A Nanobody Against a Carbonic Anhydrase 15-like Protein

The starting design is a nanobody, and its target is a carbonic anhydrase 15-like protein from Tenebrionidae, possibly one domain of it. Structures and binding effects in this document are inferred by computation; none is an observation. Residues are numbered sequentially along each chain shown.

Target sequence: MQSPINITEELISQHFTPFYFCGYNQMYNAAITYTEHGININFLDSELPKVSGAGLCKEYVLTALNFHWDSEHLIDNQRYPLEGQLIHYAKKYENFKNALNYKDGVAIFSTFFTITENSNDAFENLIETIPVIRMKIDHPVELLQPVIPRQFLSDKIGKFYRYNGSLTTPCFDETVIWTIFSTPNHLSQSQLERLQKNWEHLNKPRTCNYRELQDDNDRRIYFSVI
Starting design: QVQLVESGGGSVQAGGSLRLSCAASGVTSSISAMGWFRQAPGKQREFVAAILVRNGKTYYADSVKGRFTITRDNAKNTMYLQMDSLKPEDTAVYYCNAIQLVSPTEYEDYWGQGTQVTVSS

Here is the predicted structure of the unmutated complex.
Amino acid sequence: MQSPINITEELISQHFTPFYFCGYNQMYNAAITYTEHGININFLDSELPKVSGAGLCKEYVLTALNFHWDSEHLIDNQRYPLEGQLIHYAKKYENFKNALNYKDGVAIFSTFFTITENSNDAFENLIETIPVIRMKIDHPVELLQPVIPRQFLSDKIGKFYRYNGSLTTPCFDETVIWTIFSTPNHLSQSQLERLQKNWEHLNKPRTCNYRELQDDNDRRIYFSVI
Amino acid sequence: QVQLVESGGGSVQAGGSLRLSCAASGVTSSISAMGWFRQAPGKQREFVAAILVRNGKTYYADSVKGRFTITRDNAKNTMYLQMDSLKPEDTAVYYCNAIQLVSPTEYEDYWGQGTQVTVSS
């Protein structure tokens, strides 16, 4: 039961309770790394955001934010310019490594980003570190400003798809509860290109870093309804 | 175009100090970061230190943390590397590097010609 998938018409409507986000509007120190799979941001503080509700049977702790371009998931065959993935592990399993041993160990909140004329200030912090990353210093590189995780979620968190799948990077562990928000966030073309071109410089000849679509294997895919 | 000229290299005994300078000239207004790299004979060039122009945040390689200090004089477009507690393994050619934003989406790298630092035991 692998990810990513193309989310199409075989959806099951379901009422979900609201999300209970704790600490997502606060500032956290973070470091950025370019990997062969995209951009990884690790949160450095000892007290990190937590989430429950919306069909999550456990409390999940935020640990990382990944970016892939083009998007890994598709909605009705549409691929978005950028996908941001907030990666969590179930607090019960104590850490991310242990959580990979359990079917419900990981929860990932995926937000798509579209290109608009308006810039997104949340990305300026990442873009300001590009010159240091370009100098090929040791990774990770501490971001200039703290990160506010809420800025990388969808504008409307009540509309989402829910399914069980895997990590999209090796070893592709089948431990992930995916939440794919249907309402995109945004950034400008200039912001996206600065992130992409610097990654491409380090990863030539590649221009993208998404994993190929996987078979949905007739999985149940839920869509939230009010 | 950006041109970079290093100075201040030389020979010193272990435990001693040196101060390197890198003067930037040409179209310098869009330089985003400056840094130092070093290359010992037969080895790959390695990162030493960097400074961001916008806010002065500094970064160091683990091998030099606590011994080297990078600073920048905005008025002179000059970057400095204060090297204290020098060790023989710090012996290398030191290169100044600058990263310039040359369009809304593109960066270019510029390099100086290098200055020799020799630390004798």

The binder sits across a helical stretch of the target around P131 and R134, with the nearby loop from K136 to L144 at one edge and a second helix, around E193 and K197, at the other. CDR2 covers the loop side: L52 lies against P131, V132 and L144, Y59 against V132, I137 and V141, and R54 forms a salt bridge with E128. CDR3 covers the helices: I99 and Y107 pack around P131 and R134, while D109 and E106 form salt bridges with R134 and K197. Framework residues F37 and F47 add contacts with M135 and I137. The starting design is the first reference, and each mutant is compared with the reference of its moment.

1. Problem: What happens with K57I+T105Q? In CDR2, K57 lies against the target's L144; in CDR3, T105 packs on E193 and hydrogen-bonds to K197.
Solution: The mutant comes out far behind in the prediction, and the reference stays. The model finds no dependable placement for either new side chain, so there are no new contacts to read. Glutamine is bulkier than threonine and may fit poorly beside E193, but the two mutations cannot be separated.

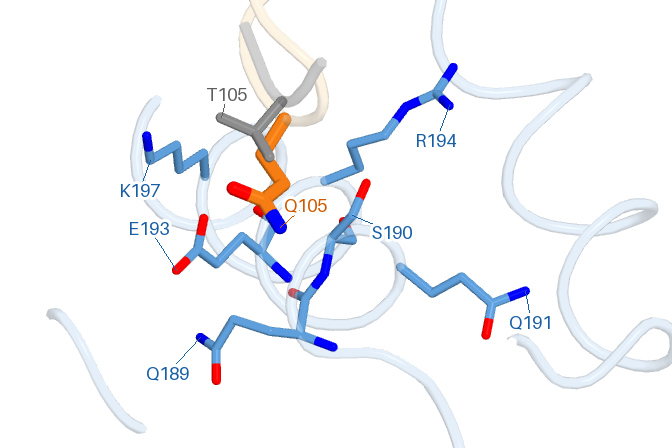
Close-up of T105Q laid onto the earlier design's pose, with the old side chain gray, the new one orange and target residues including E193 and K197 blue. The close-ups each come from a single predicted structure, whose polar contacts are dashed; the text counts only contacts that most of the models share.

2. Problem: Can the binder do without two tyrosines, in Y59A+Y107R? Y59 packs on V132, I137 and V141, and its side chain hydrogen-bonds to the backbone of E142. Y107, in CDR3, packs on I130, P131 and R134, and its own backbone hydrogen-bonds to R134.
Solution: It is expected to be a far weaker binder, so the reference is unchanged. The predicted complex is too uncertain to assign new contacts. One plausible strain is the positive charge of R107 close to the target's R134, though Y59A may share the blame.

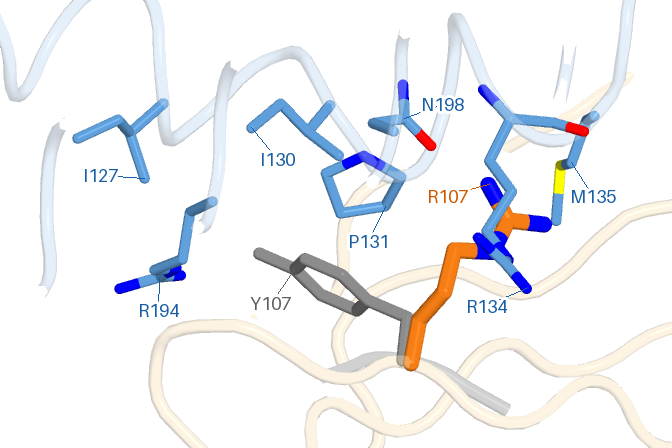
Close-up of Y107R laid onto the earlier design's pose, near P131, R134 and N198 of the target.

3. Problem: What do S32A+N55H do? S32, in CDR1, rests on P131, while N55, in CDR2, only grazes L144.
Solution: Far ahead in the prediction, this mutant becomes the new reference, carrying A32 and H55. A32 keeps the contact with P131, and H55 now packs on L144. K57 also gains E142, while Y59 lets go of I137. Histidine's larger side chain probably offers L144 more surface than asparagine did, but the pair was tested together.

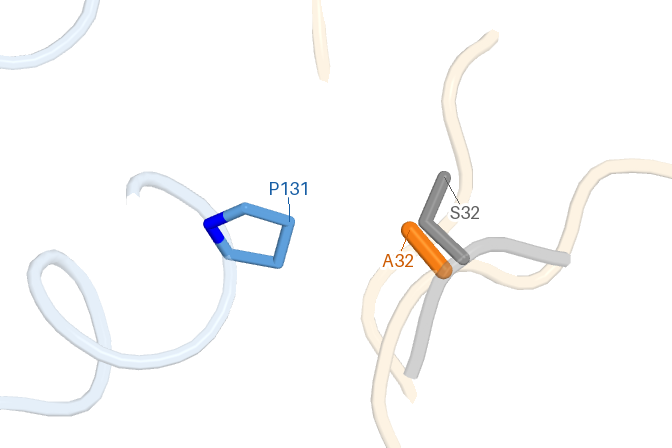
Close-up of S32A beside the target's P131.

4. Problem: How does the reference respond to Y59V+P104S? Y59 packs on V132, V141 and E142, and also hydrogen-bonds to the backbone of E142. P104, in CDR3, uses its backbone to hydrogen-bond to R194.
Solution: The mutant comes out ahead and is the next reference, now with V59 and S104. V59 packs on H139 and V141, and S104 merely brushes S190 and R194. F47 trades I137 for K136 and H139, T105 loses its hydrogen bond to K197, and Y107 loses packing on R194. With several contacts given up, the list does not explain the predicted gain.

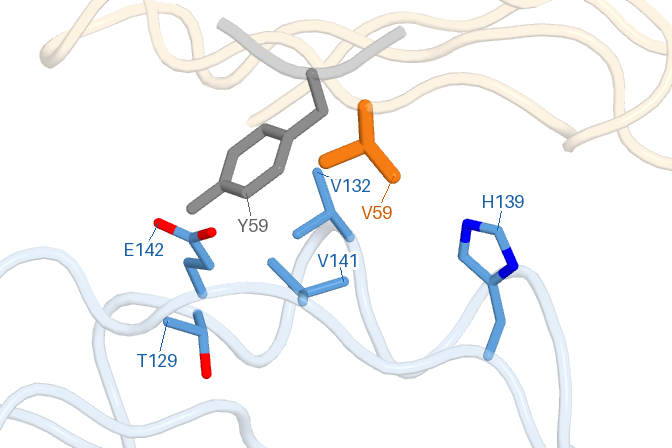
Close-up of Y59V, with V132, H139, V141 and E142 of the target.

5. Problem: Does the interface tolerate two asparagines, L52N+Y107N? L52 packs on P131, V132 and L144; Y107 packs on I130, P131, R134 and N198.
Solution: This is predicted to be a much weaker binder, and the reference holds. Neither asparagine has a placement that can be trusted. Both mutations replace broad, largely nonpolar contact surface with a small polar group, a likely handicap beside P131, but their shares remain unknown.

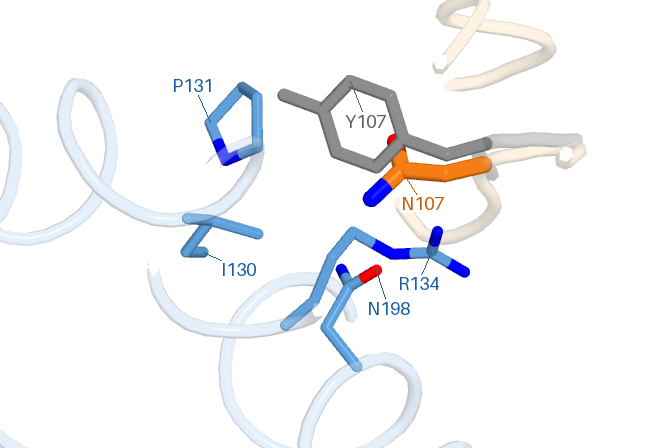
Close-up of Y107N laid onto the earlier design's pose, near I130, P131, R134 and N198 of the target.

6. Problem: What if Y107N is paired with A33N instead? A33, in CDR1, packs on P131, and Y107 has the same four partners as before.
Solution: Again the mutant falls far behind, leaving the reference in place. The modelled pose is unreliable, so the new contacts stay unknown. Y107N has now done badly with two different partners, which fits a need for the tyrosine's aromatic surface without proving it.

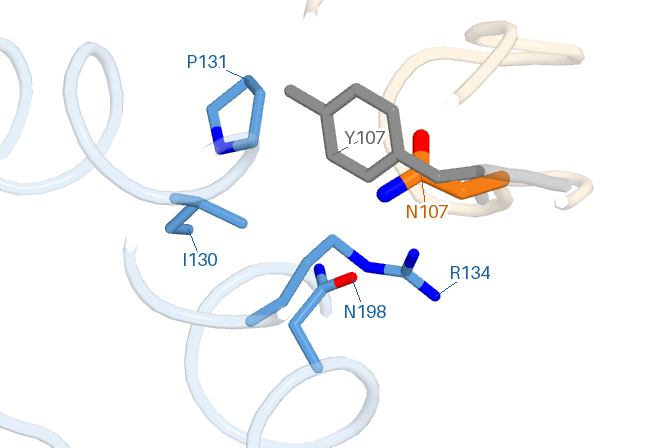
Close-up of Y107N, from the mutant with A33N, laid onto the earlier design's pose around P131 and R134.

7. Problem: Is more nonpolar bulk useful, as in V59I+L101F? V59 packs on H139 and V141; L101, in CDR3, has no steady partner on the target.
Solution: The prediction puts this mutant far behind, and the reference remains. I59 reaches V132, K136 and V141, F101 packs on P131, A33 gains M135, and H55 gains a hydrogen bond to E128. Meanwhile F47 loses H139 and Y107 loses P131. The larger F101 may crowd Y107 away from P131, so added contacts need not mean better predicted binding.

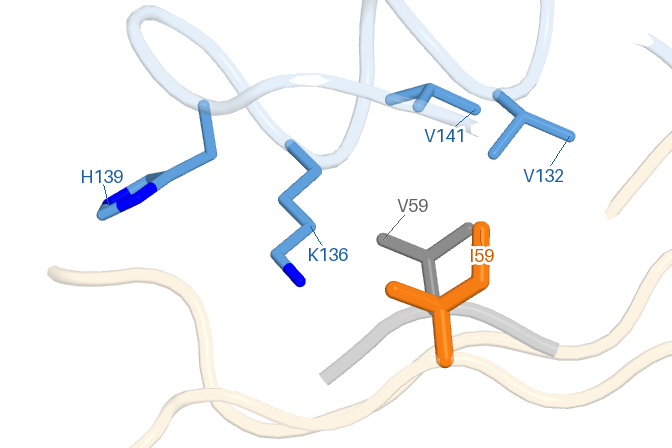
Close-up of V59I, with V132, K136, H139 and V141 of the target.

8. Problem: What follows from two large aromatics in CDR3, N97W+L101F? N97 just grazes M135, and L101 touches nothing steadily.
Solution: A far weaker binder is expected, so the reference carries on. No new contact can be assigned with confidence. Tryptophan is much larger than asparagine and may not fit near M135, although L101F is present too.

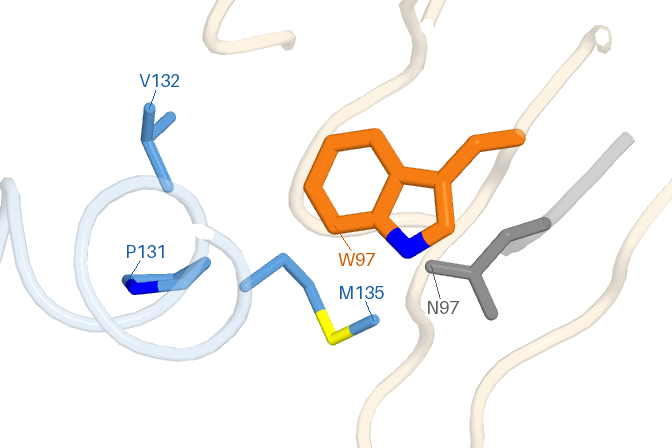
Close-up of N97W near P131, V132 and M135 of the target.

9. Problem: How do T105L+Y107D fare? T105 packs on S190, E193 and R194, and Y107 on I130, P131, R134 and N198.
Solution: They fare badly: the mutant is far behind in the prediction and is not kept. L105 holds only E193, while D107 barely meets R134 and N198. The small, charged aspartate cannot replace the tyrosine's aromatic surface, a likely part of the loss, with T105L possibly adding to it.

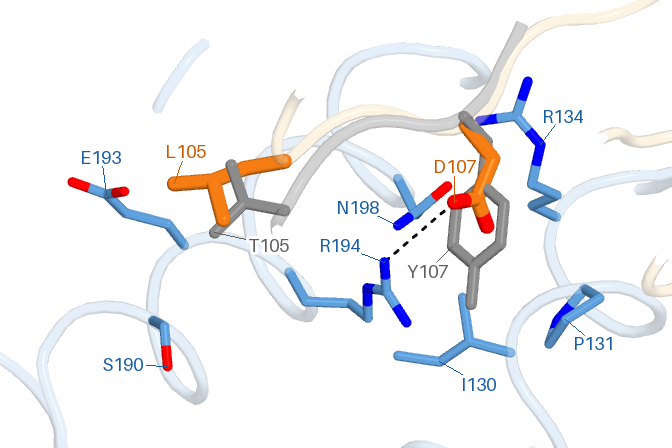
Close-up of T105L and Y107D, with P131, R134, E193 and N198 among the target residues.

10. Problem: Can an acid be swapped for a slightly longer one, in S104A+D109E? S104 lightly touches S190 and R194, and D109 forms a salt bridge with R134.
Solution: The mutant is predicted to bind far more weakly, and the reference stands. Neither new residue can be placed reliably. Glutamate keeps the negative charge, so charge alone does not account for the result; its extra length might matter, but S104A clouds the reading.

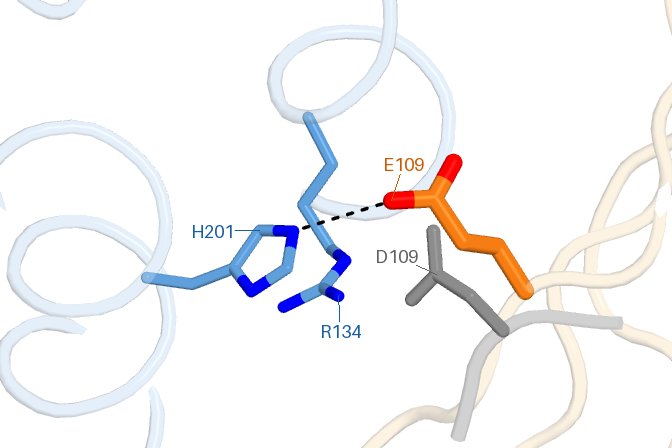
Close-up of D109E near R134 and H201 of the target.

11. Problem: What if the acid moves, in Y107E+D109Y? Y107 packs on I130, P131, R134 and N198, while D109 forms the salt bridge with R134.
Solution: Far behind once more, the mutant leaves the reference as it was. The model gives no firm contacts for E107 or Y109. D109Y removes the negative charge paired with R134, a probable cost, and Y107E removes an aromatic ring at the same time.

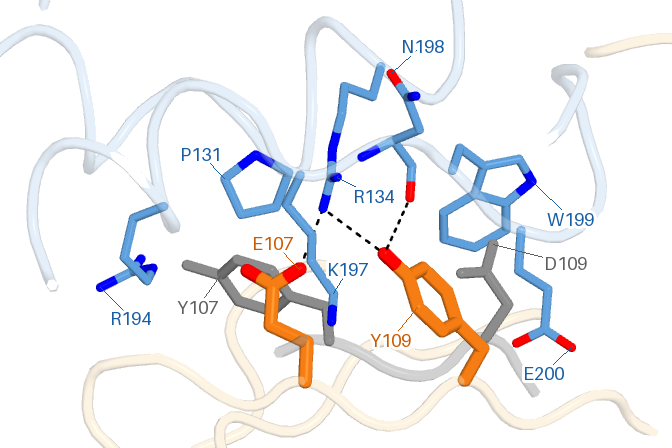
Close-up of Y107E and D109Y near P131, R134 and N198 of the target.

12. Problem: And if Y107 stays while S104E+D109Y are introduced? S104 has only slight contact with S190 and R194; D109 bridges to R134.
Solution: It is expected to be a far weaker binder, and the reference does not change. The pose is again too doubtful to yield contacts. Loss of the charge facing R134 is the likelier strain, since D109Y also accompanied the previous failure, but S104E is not cleared by this test.

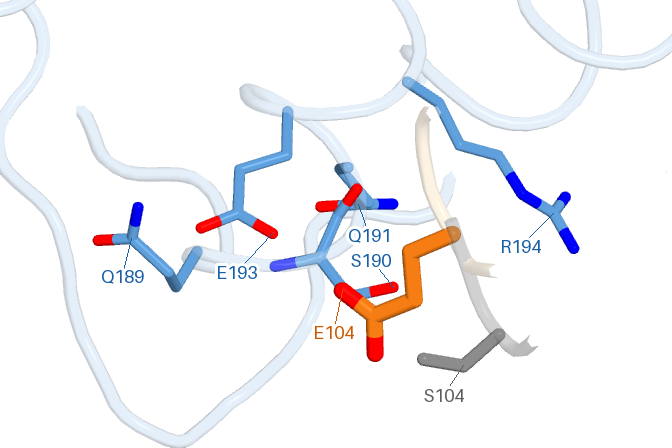
Close-up of S104E laid onto the earlier design's pose, near S190, E193 and R194 of the target.

13. Problem: What do I99L+E106R change in CDR3? I99 packs on P131, R134 and M135, and E106 forms a salt bridge with K197.
Solution: The mutant comes out far behind, so the reference is retained. L99 keeps P131 and R134 but loses M135, and R106 has no steady contact. F47 loses K136 and H139, and Y107 loses I130. Arginine and K197 are both positive, so an attraction has probably become a repulsion, though I99L may also contribute.

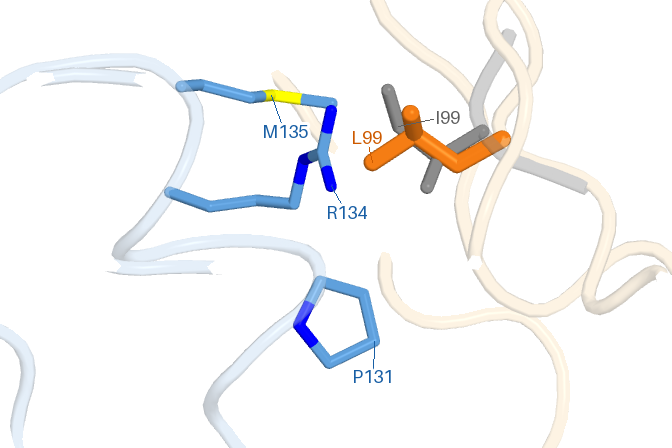
Close-up of I99L with P131, R134 and M135 of the target.

14. Problem: How does S104E behave beside H55Q? H55 packs on L144, and S104 barely meets S190 and R194.
Solution: This mutant comes out ahead and becomes the reference, with Q55 and E104. Q55 still packs on L144, while E104 packs on S190 and hydrogen-bonds to it. Glutamate's longer polar side chain probably makes more of S190 than serine could, but H55Q may share the credit.

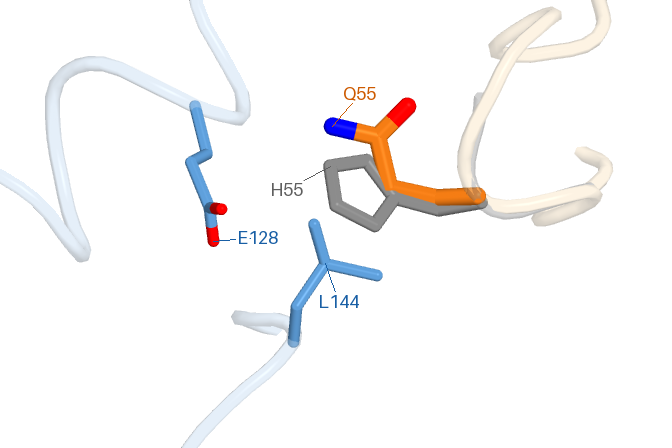
Close-up of H55Q near E128 and L144 of the target.

15. Problem: Could L52Y+V102I improve the reference? L52 packs on P131, V132 and L144; V102, in CDR3, has no steady contact.
Solution: The mutant is behind in the prediction, though not drastically, and is set aside. Y52 packs on T129, V132 and L144 but gives up P131; I102 still touches nothing steadily. A50 gains V132 and T105 a hydrogen bond to K197, while K57 loses E142, E104 its packing on S190 and Y107 its hydrogen bond to R194. The bulkier tyrosine may disturb the fit around P131.

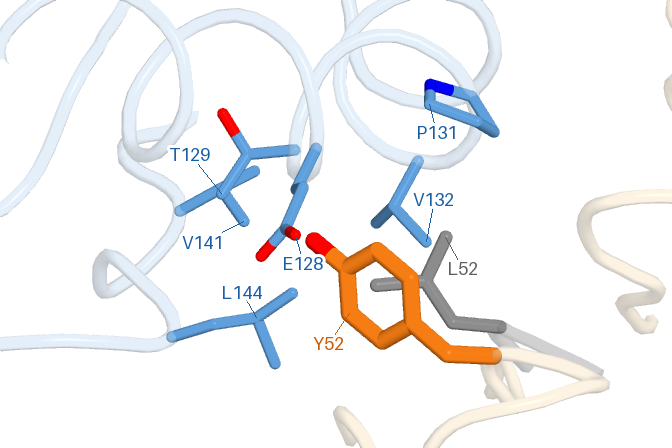
Close-up of L52Y, with T129, P131, V132 and L144 of the target.

The overall best is therefore the mutant with H55Q+S104E. Relative to the starting design it carries S32A+N55Q+Y59V+P104E, and it is predicted to be a far stronger binder.

Final design: QVQLVESGGGSVQAGGSLRLSCAASGVTSSIAAMGWFRQAPGKQREFVAAILVRQGKTVYADSVKGRFTITRDNAKNTMYLQMDSLKPEDTAVYYCNAIQLVSETEYEDYWGQGTQVTVSS

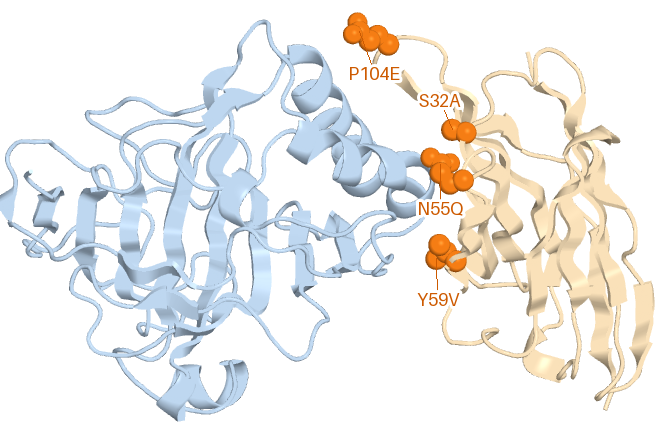
The whole final complex, with the target pale blue, the binder pale orange and the side chains that differ from the start shown as orange spheres.

What does this target want from a binder? The predictions favor a nonpolar centre over P131, V132 and M135, framed by charges that match the target's. L52 and I99 serve the centre, and their tested replacements all fall behind, always in company. Y107 looks most demanding: arginine, asparagine, aspartate and glutamate all accompany large predicted losses, so an aromatic side chain is the safest choice there. Position 59 accepts a compact valine near V141, while alanine and isoleucine appear only in failed pairs.

At the charged edges, the predictions favor keeping D109 opposite R134 and E106 opposite K197; even D109E fails alongside S104A. Position 55 suits a side chain long enough to pack on L144, and position 104 a polar one that reaches S190, provided D109 stays. The things to avoid are a positive charge facing K197, small polar groups in the nonpolar centre, and extra bulk at 97 or 101. Most of this advice rests on paired mutations, so single changes would be the clearest next test.